# Reading an antibody interface with a prophage protein

The surface this antibody Fv covers on an Enterobacteriaceae prophage protein runs from a group of loops, across a helix, to the exposed edge of a strand. The heavy chain meets mainly the loops, and the light chain lies along the helix and strand.

Target: MIVPVDAERDEQGYWTHPALSGSGCESAADFHDWLSSQGLQCFVMCMCDEAPELFSVRSGGEEPDARDWMPEPPDDDGWFLGSVHDTRYGPACYWLRHIRTG

Starting binder: VH: QVQLQQSGPRLVRPSQTLSLTCAISGDSVDEDGDTWSWIRQSPSRGLEWLGRTYWYSSWTNDYAVSVKSRITVNPDTSRNQFTLQLNSVTPEDTALYYCARNYEATTPGDVSGQYWGQGTLVTVSS VL: QSALTQPASVSGSPGQSITISCTGTSSVDIENNYVSWYQQHPDKAPKVLLYEQVILFSGVSSRFSGSKSGNTASLTISGLQAEDQADYHCSSYTSDGQWVFGGGTKLTVL

Predicted complex (target, then binder):
């Protein structure tokens, strides 16, 4: 059972949960299969949607990283950080939660 | 943030060609991994996928079997949009038409959303 | 017949959890294909709730969760609210890549 781990984000604010980085996922399909095999669901947040002000402040010709982004979990209980990483839309984070069956 | 804005006529006569346009912002129609679809909805048939276009080294089109003889979906990279042409329409083609974007991510970190246009009600009648 | 089978309607009271099912037919093998879920309010476009069973995006309540067992996928809405009253659709793919939808489920919040 995967448990929350305190994130040690790098100088650019990026981090991946050890259970995910150790999973051997190399494709999006691997990730979906991994989530299903672990009984997890994933909430995807993009910095551009959640903290658009960070793009405005750092618009001096360089694409922003995640160092100043402190993403907050969804309102419901049980979410823990899975990763903060770069995407073609800027930084994103994955929140993970064990699927509730009832 | 990807947004899809639809345009096109609301009334088409039988036997004519139905043409709709979906303008894209926040993404590029020729982006690897993106697929661009048209879907329609009617009370009798519910949601019905019609076809898609996507870029992967070249343009590919896939069409629903039910309409493949009458449909063309065309990308337009210069205007960043894609279009639907449905030939020889009948009143059975009356429906609410949507465009949609799917992303076929290749890496674990690239899971991206599915986005839909606002819908265009097209009535086919004389 | 729709390629995917959904109940025509379900109902619940505020605060309850409810589940909507989506079952594959002979033309769609849900066990080997991903299922996505959509919410549609009157006169609105479908909004993705769950992408490929387990992915949610910003703007979607975390009260929505999905699971799949055998040839049946399930959408669960916990803590039912009045604004959850809507039509719910599932979708999947045939093995040759046709995108197919269920017939939809009308959720009534009593």
């Amino acid at each position: 059972m995967i448990v929350p781990v305190d994130a040690e984000r790098d100088e650019q604010g990026y981090w991946t949960h050890p259970a995910l980085s150790g999973s051997g996922c190399e494709s999006a399909a691997d990730f979906h299969d991994w989530l299903s095999s672990q009984g997890l669901q994933c909430f995807v947040m993009c910095m551009c949607d959640e903290a658009p002000e960070l793009f405005s402040v750092r618009s001096g010709g360089e694409e922003p990283d995640a160092r100043d982004w402190m993403p907050e979990p969804p309102d419901d209980d049980g979410w823990f950080l899975g990763s903060v990483h770069d995407t073609r839309y800027g930084p994103a984070c994955y929140w993970l939660r064990h699927i509730r069956t009832g | 943030q990807v947004q899809l804005q639809q345009s096109g006529p609301r009334l088409v006569r039988p036997s004519q060609t139905l043409s709709l346009t979906c303008a894209i912002s926040g993404d590029s129609v020729d982006e690897d991994g993106d697929t661009w679809s048209w879907i329609r909805q009617s009370p009798s048939r519910g949601l019905e996928w019609l076809g898609r276009t996507y870029w992967y080294s070249s343009w590919t089109n896939d069409y629903a079997v039910s309409v493949k003889s009458r449909i063309t979906v065309n990308p337009d990279t210069s205007r960043n949009q894609f279009t639907l042409q449905l030939n020889s329409v009948t009143p059975e083609d009356t429906a609410l038409y949507y465009c949609a974007r799917n992303y076929e991510a290749t890496t674990p970190g690239d899971v991206s959303g599915q986005y839909w246009g606002q819908g265009t009600l097209v009535t086919v009648s004389s | 017949q729709s390629a995917l089978t959904q109940p025509a309607s379900v109902s619940g009271s505020p605060g309850q959890s409810i589940t909507i099912s989506c079952t594959g037919t002979s033309s769609v093998d849900i066990e080997n294909n991903y299922v996505s879920w959509y919410q549609q309010h009157p006169d609105k476009a479908p909004k993705v709730l769950l992408y490929e069973q387990v992915i949610l995006f910003s703007g979607v309540s975390s009260r929505f969760s999905g699971s799949k067992s055998g040839n049946t996928a399930s959408l669960t809405i916990s803590g039912l609210q009045a604004e959850d009253q809507a039509d719910y659709h599932c979708s999947s793919y045939t093995s040759d890549g046709q995108w197919v939808f269920g017939g939809g489920t009308k959720l009534t919040v009593l």

All structures and outcomes here come from computational prediction, and none is measured. Binder residues are marked heavy or light, and unmarked residues belong to the target. Numbering is sequential along each chain. Each design modifies the incumbent, the best sequence so far, and its changes carry forward only if it takes that place.

## The heavy-chain loops and the strand edge

What follows from heavy G26S with heavy D110G? Heavy Gly26 in CDR-H1 only grazes Tyr89, while heavy Asp110 in CDR-H3 brushes Thr87, Arg88 and Tyr94.

Prediction: The design is predicted to bind more weakly. The backbone of heavy Gly110 hydrogen-bonds to His85 and Tyr94, but heavy Ser26 finds no lasting partner, and heavy Glu31 and heavy Tyr103 stop packing against Arg88. That loss may outweigh the gains.

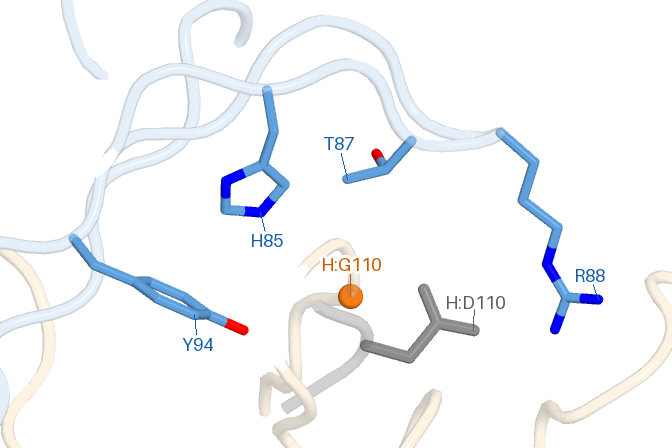
Heavy D110G is shown near His85, Thr87, Arg88 and Tyr94, with the old side chain gray, the new orange and the target blue. Here and below, any dashes link polar atoms that lie close in one sampled model; some don't hold up in repeat predictions, and the text doesn't count them.

How do light V54N and light L56I fare in CDR-L2? Light Val54 rests against Leu35 and Gln41, light Leu56 against Gln41 and Phe43, and both pair with the target strand through their backbones.

Prediction: Tighter binding is predicted, making this the incumbent. The backbone bonds to Cys42 and Val44 persist, and light Ile56 still meets Phe43. Isoleucine's preference for strands may help, though the contacts do not explain the gain or assign it to either change.

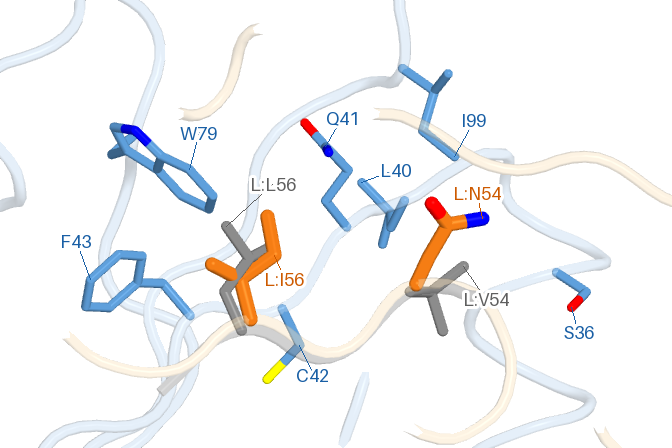
Light V54N and light L56I appear beside Gln41, Cys42 and Phe43.

What does light F57Y do, adding a hydroxyl to a ring that lies against Val44?

Prediction: Modelled binding is about the same, so the incumbent stays. Light Tyr57 also lies against Val44, suggesting that the ring does the work.

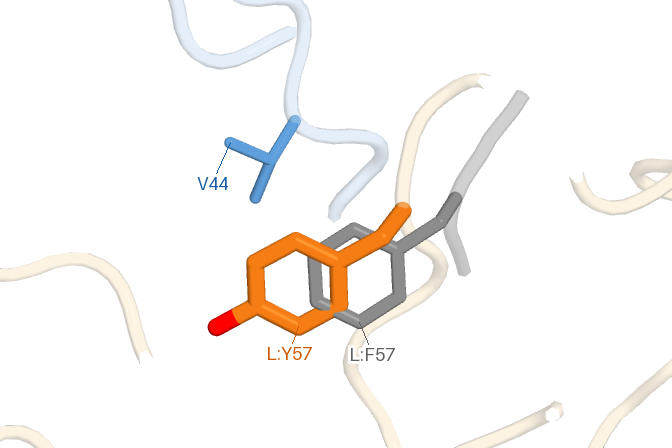
Light F57Y is shown with Val44.

## Around Arg88, His32 and Phe43

What happens with heavy Y103W and light Y34W? Heavy Tyr103 leans on Arg88, while light Tyr34 in CDR-L1 contacts His32 and hydrogen-bonds to the Ala29 backbone.

Prediction: The pair is predicted to bind more weakly. Heavy Trp103 hardly reaches Arg88, and light Trp34 keeps His32 but loses the Ala29 bond. The bulkier ring may fit less well at either site.

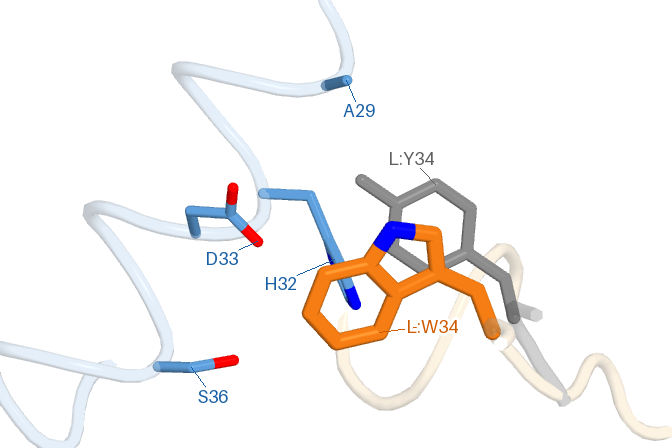
Light Y34W appears near Ala29, His32 and Asp33.

How does heavy D34A combine with light I56F? Heavy Asp34 forms a salt bridge with Arg88, and light Ile56 pairs with the strand while touching Phe43.

Prediction: This design is expected to bind far more weakly. The binder cannot be placed reliably, so its new contacts are unknown. Removing the charge pair, crowding the strand, or both could be responsible.

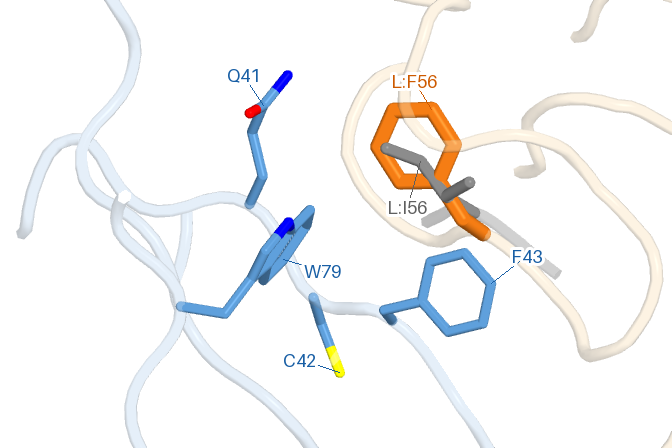
Light I56F is drawn with Gln41, Cys42, Phe43 and Trp79.

## The CDR-H3 tip and the contacts on either side

What comes of heavy P108W? The proline sits against Cys25, Glu26, Ser27 and Phe31, with its backbone bonded to Tyr94.

Prediction: The design is predicted to bind far more tightly and becomes the incumbent. Heavy Trp108 extends the packing to Thr16, Leu20, Ser83, His85 and Tyr94, and adds a backbone bond to Glu26. Its broad indole probably fills a pocket that proline only partly occupies.

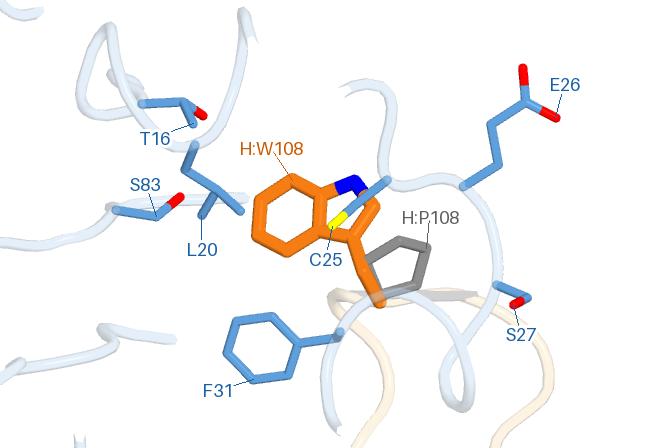
Heavy P108W is shown among Thr16, Leu20, Cys25, Phe31 and Ser83.

What is the effect of light Y34R with light F57L? The existing rings lie against His32 and Val44, respectively.

Prediction: Computed binding is weaker. Light Arg34 has no stable target contact, and light Leu57 only skims Val44. Lost aromatic packing at either site is a plausible cause.

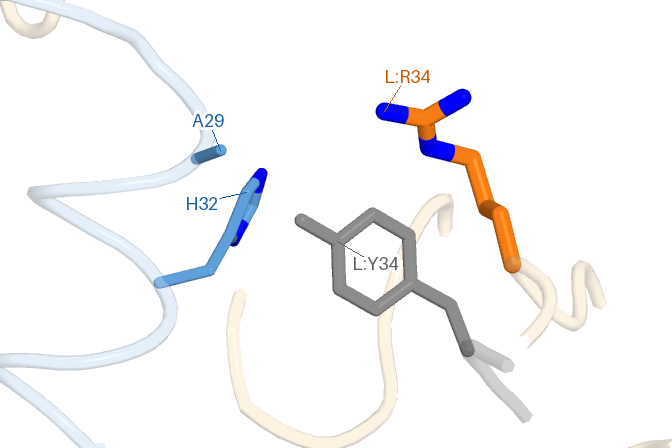
Light Y34R appears beside Ala29 and His32.

What if light F57L is paired with heavy D27K? Heavy Asp27 hydrogen-bonds to Tyr89, and light Phe57 covers Val44.

Prediction: This pair is also predicted to bind more weakly. Heavy Lys27 rests on Tyr89 but brings a positive charge near Arg88, while light Leu57 just grazes Phe43 and Val44. Repulsion and looser packing may both contribute.

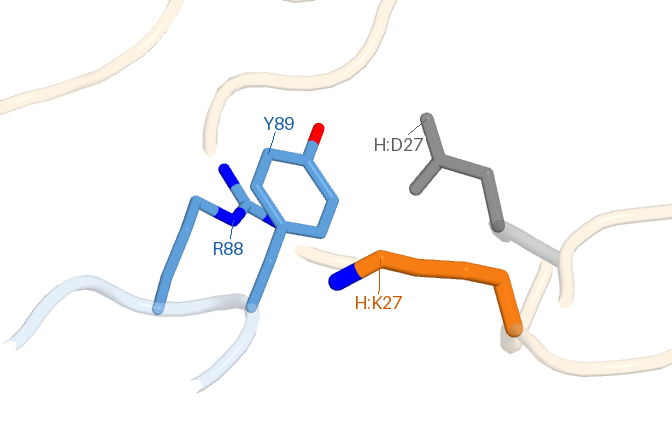
Heavy D27K is shown with Arg88 and Tyr89.

How does heavy W108Y compare? The tryptophan contacts Thr16, Leu20, Cys25, Glu26, Phe31, Ser83, His85 and Tyr94.

Prediction: Far weaker binding is predicted. Heavy Tyr108 retains the backbone bonds but no longer packs against Thr16, Ser83, His85 or Tyr94. The pocket appears to need the size and shape of an indole, beyond simple aromatic character.

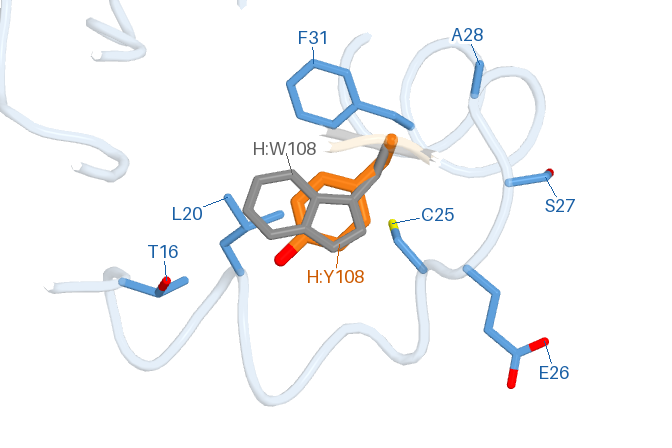
Heavy W108Y appears among Thr16, Leu20, Cys25 and Phe31.

## The CDR-H3 base and the CDR-L2 side chains

What results from heavy R101V with light N54G? Heavy Arg101 brushes Tyr89. Light Asn54 hydrogen-bonds to Gln41, packs against it and Ile99, and pairs with the Cys42 backbone.

Prediction: The design is expected to bind more weakly. Light Gly54 keeps only the backbone bond, heavy Val101 makes no consistent contact, and CDR-H1 loses contacts with Arg88 and Tyr89. The cost could arise on either chain.

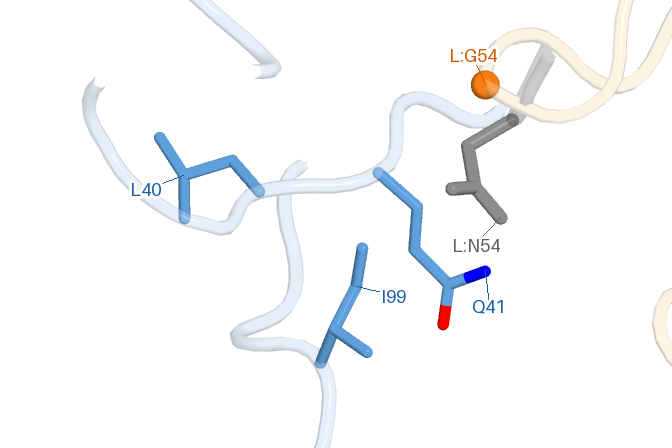
Light N54G is shown near Leu40, Gln41 and Ile99.

What does light F57I do alone, replacing the ring against Val44 with a branched side chain?

Prediction: Modelled binding weakens. Light Ile57 still meets Val44, so local contacts do not readily explain the result. Taken with the tyrosine and leucine designs, it suggests a preference for a flat ring here.

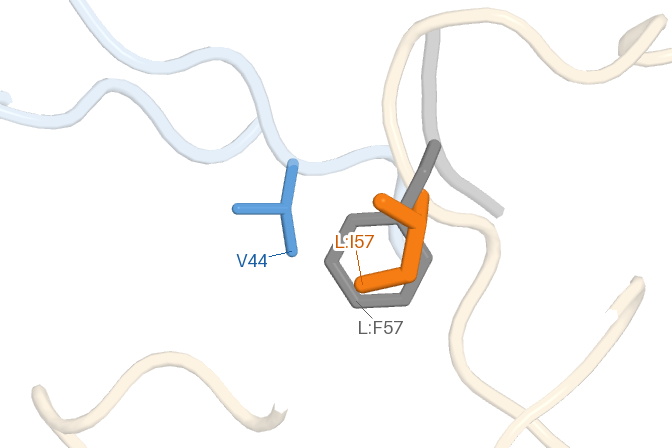
Light F57I is drawn beside Val44.

## CDR-H3 along Glu26 to Ala28, and nearby CDR-H1

How do heavy T106D and heavy G109R fare together? The heavy Thr106 backbone bonds to that of Ala28, and the heavy Gly109 backbone to His85 and Tyr94.

Prediction: The pair is predicted to bind more tightly and takes over as the incumbent. Heavy Arg109 keeps its backbone bonds and adds packing against His85, while heavy Asp106 gives up the Ala28 bond. The added packing may explain the gain, but neither change is tested alone.

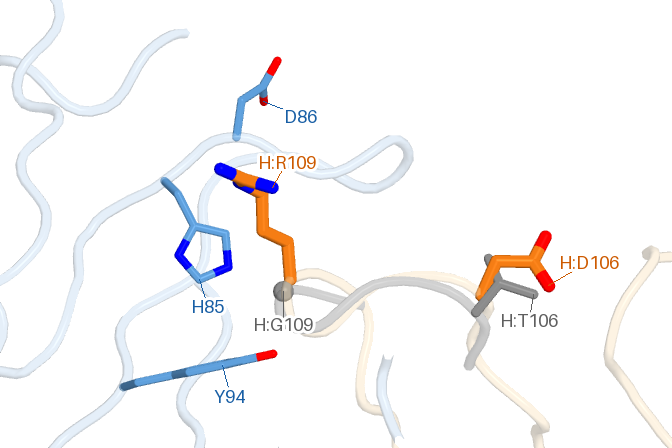
Heavy G109R and heavy T106D are shown with His85, Asp86 and Tyr94.

What follows from heavy A105P, where alanine lightly touches Ala28?

Prediction: Expected binding is essentially unchanged, and the incumbent remains. Heavy Pro105 settles against Ala28, a small contact that seems to add little.

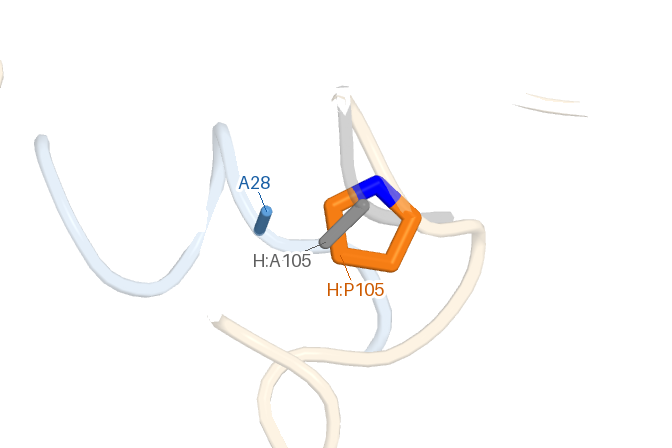
Heavy A105P appears next to Ala28.

What about heavy G33N, at a CDR-H1 position with no regular target contact?

Prediction: The design is predicted to bind more weakly. Heavy Asn33 finds no partner either, while heavy Trp108 loses its packing with His85 and light Ile55 with Leu35. The effect looks indirect, perhaps arising from a loop shape that favors glycine.

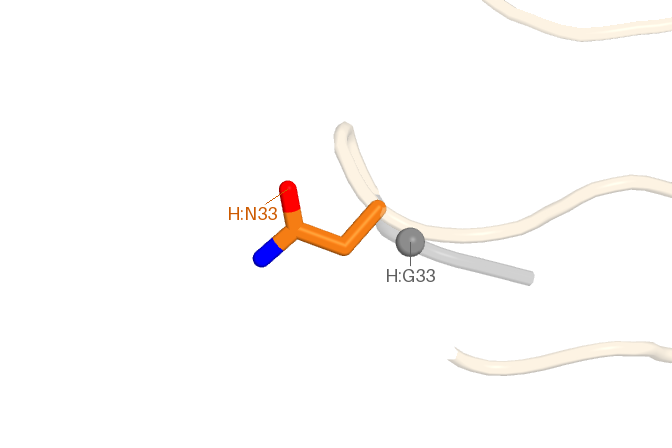
Heavy G33N is shown with no target residue close enough to draw.

What happens with heavy T107D, where threonine hydrogen-bonds to the Glu26 backbone?

Prediction: Weaker binding is expected. Heavy Asp107 merely brushes Glu26, Ser27 and Ala28. Aspartate lacks threonine's hydroxyl donor, and its charge may sit poorly near Glu26 and heavy Asp106.

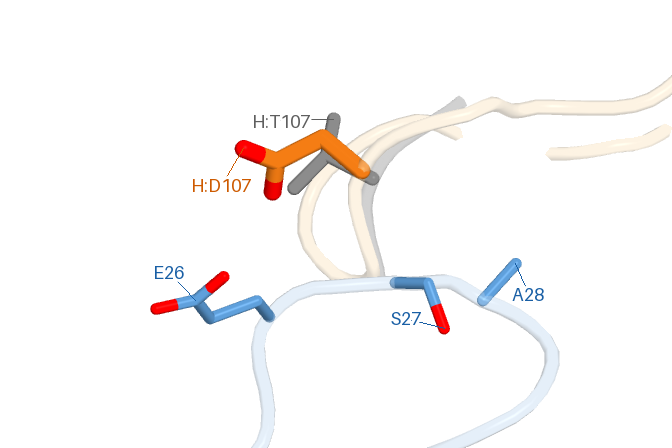
Heavy T107D appears alongside Glu26, Ser27 and Ala28.

## The whole interface

The best design carries light V54N and L56I with heavy T106D, P108W and G109R, and is predicted to bind far more tightly than the starting binder.

Final binder: VH: QVQLQQSGPRLVRPSQTLSLTCAISGDSVDEDGDTWSWIRQSPSRGLEWLGRTYWYSSWTNDYAVSVKSRITVNPDTSRNQFTLQLNSVTPEDTALYYCARNYEADTWRDVSGQYWGQGTLVTVSS VL: QSALTQPASVSGSPGQSITISCTGTSSVDIENNYVSWYQQHPDKAPKVLLYEQNIIFSGVSSRFSGSKSGNTASLTISGLQAEDQADYHCSSYTSDGQWVFGGGTKLTVL

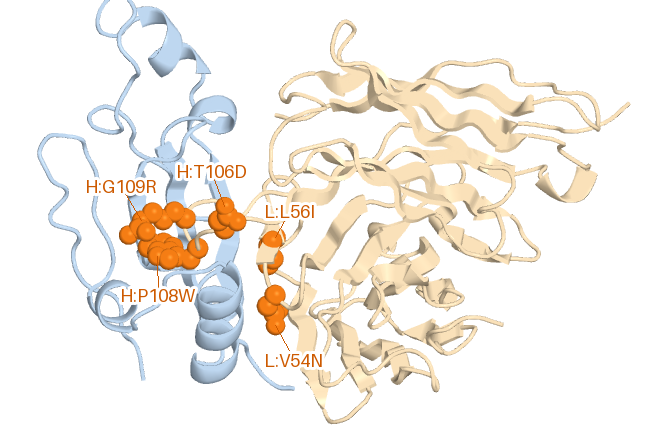
The final complex shows the target in pale blue and the binder in pale orange, with changed side chains as orange spheres.

The predictions most clearly favor tryptophan at heavy 108, in the pocket lined by Leu20, Phe31, His85 and Tyr94. Beside it, they favor threonine's hydroxyl at heavy 107 and, as a pair, aspartate at heavy 106 with arginine at heavy 109.

Along the strand edge, they favor CDR-L2 backbone pairing with Cys42 and Val44, with asparagine at light 54 and isoleucine at light 56 together, and phenylalanine or tyrosine at light 57. Evidence from paired changes also supports keeping light Tyr34 against His32 and acidic CDR-H1 residues near Arg88.

The predictions disfavor a smaller ring at heavy 108, an aliphatic side chain at light 57, aspartate at heavy 107 and asparagine at heavy 33. With less certainty, they also argue against a bulky ring at light 56 and a positive charge at heavy 27, beside Arg88.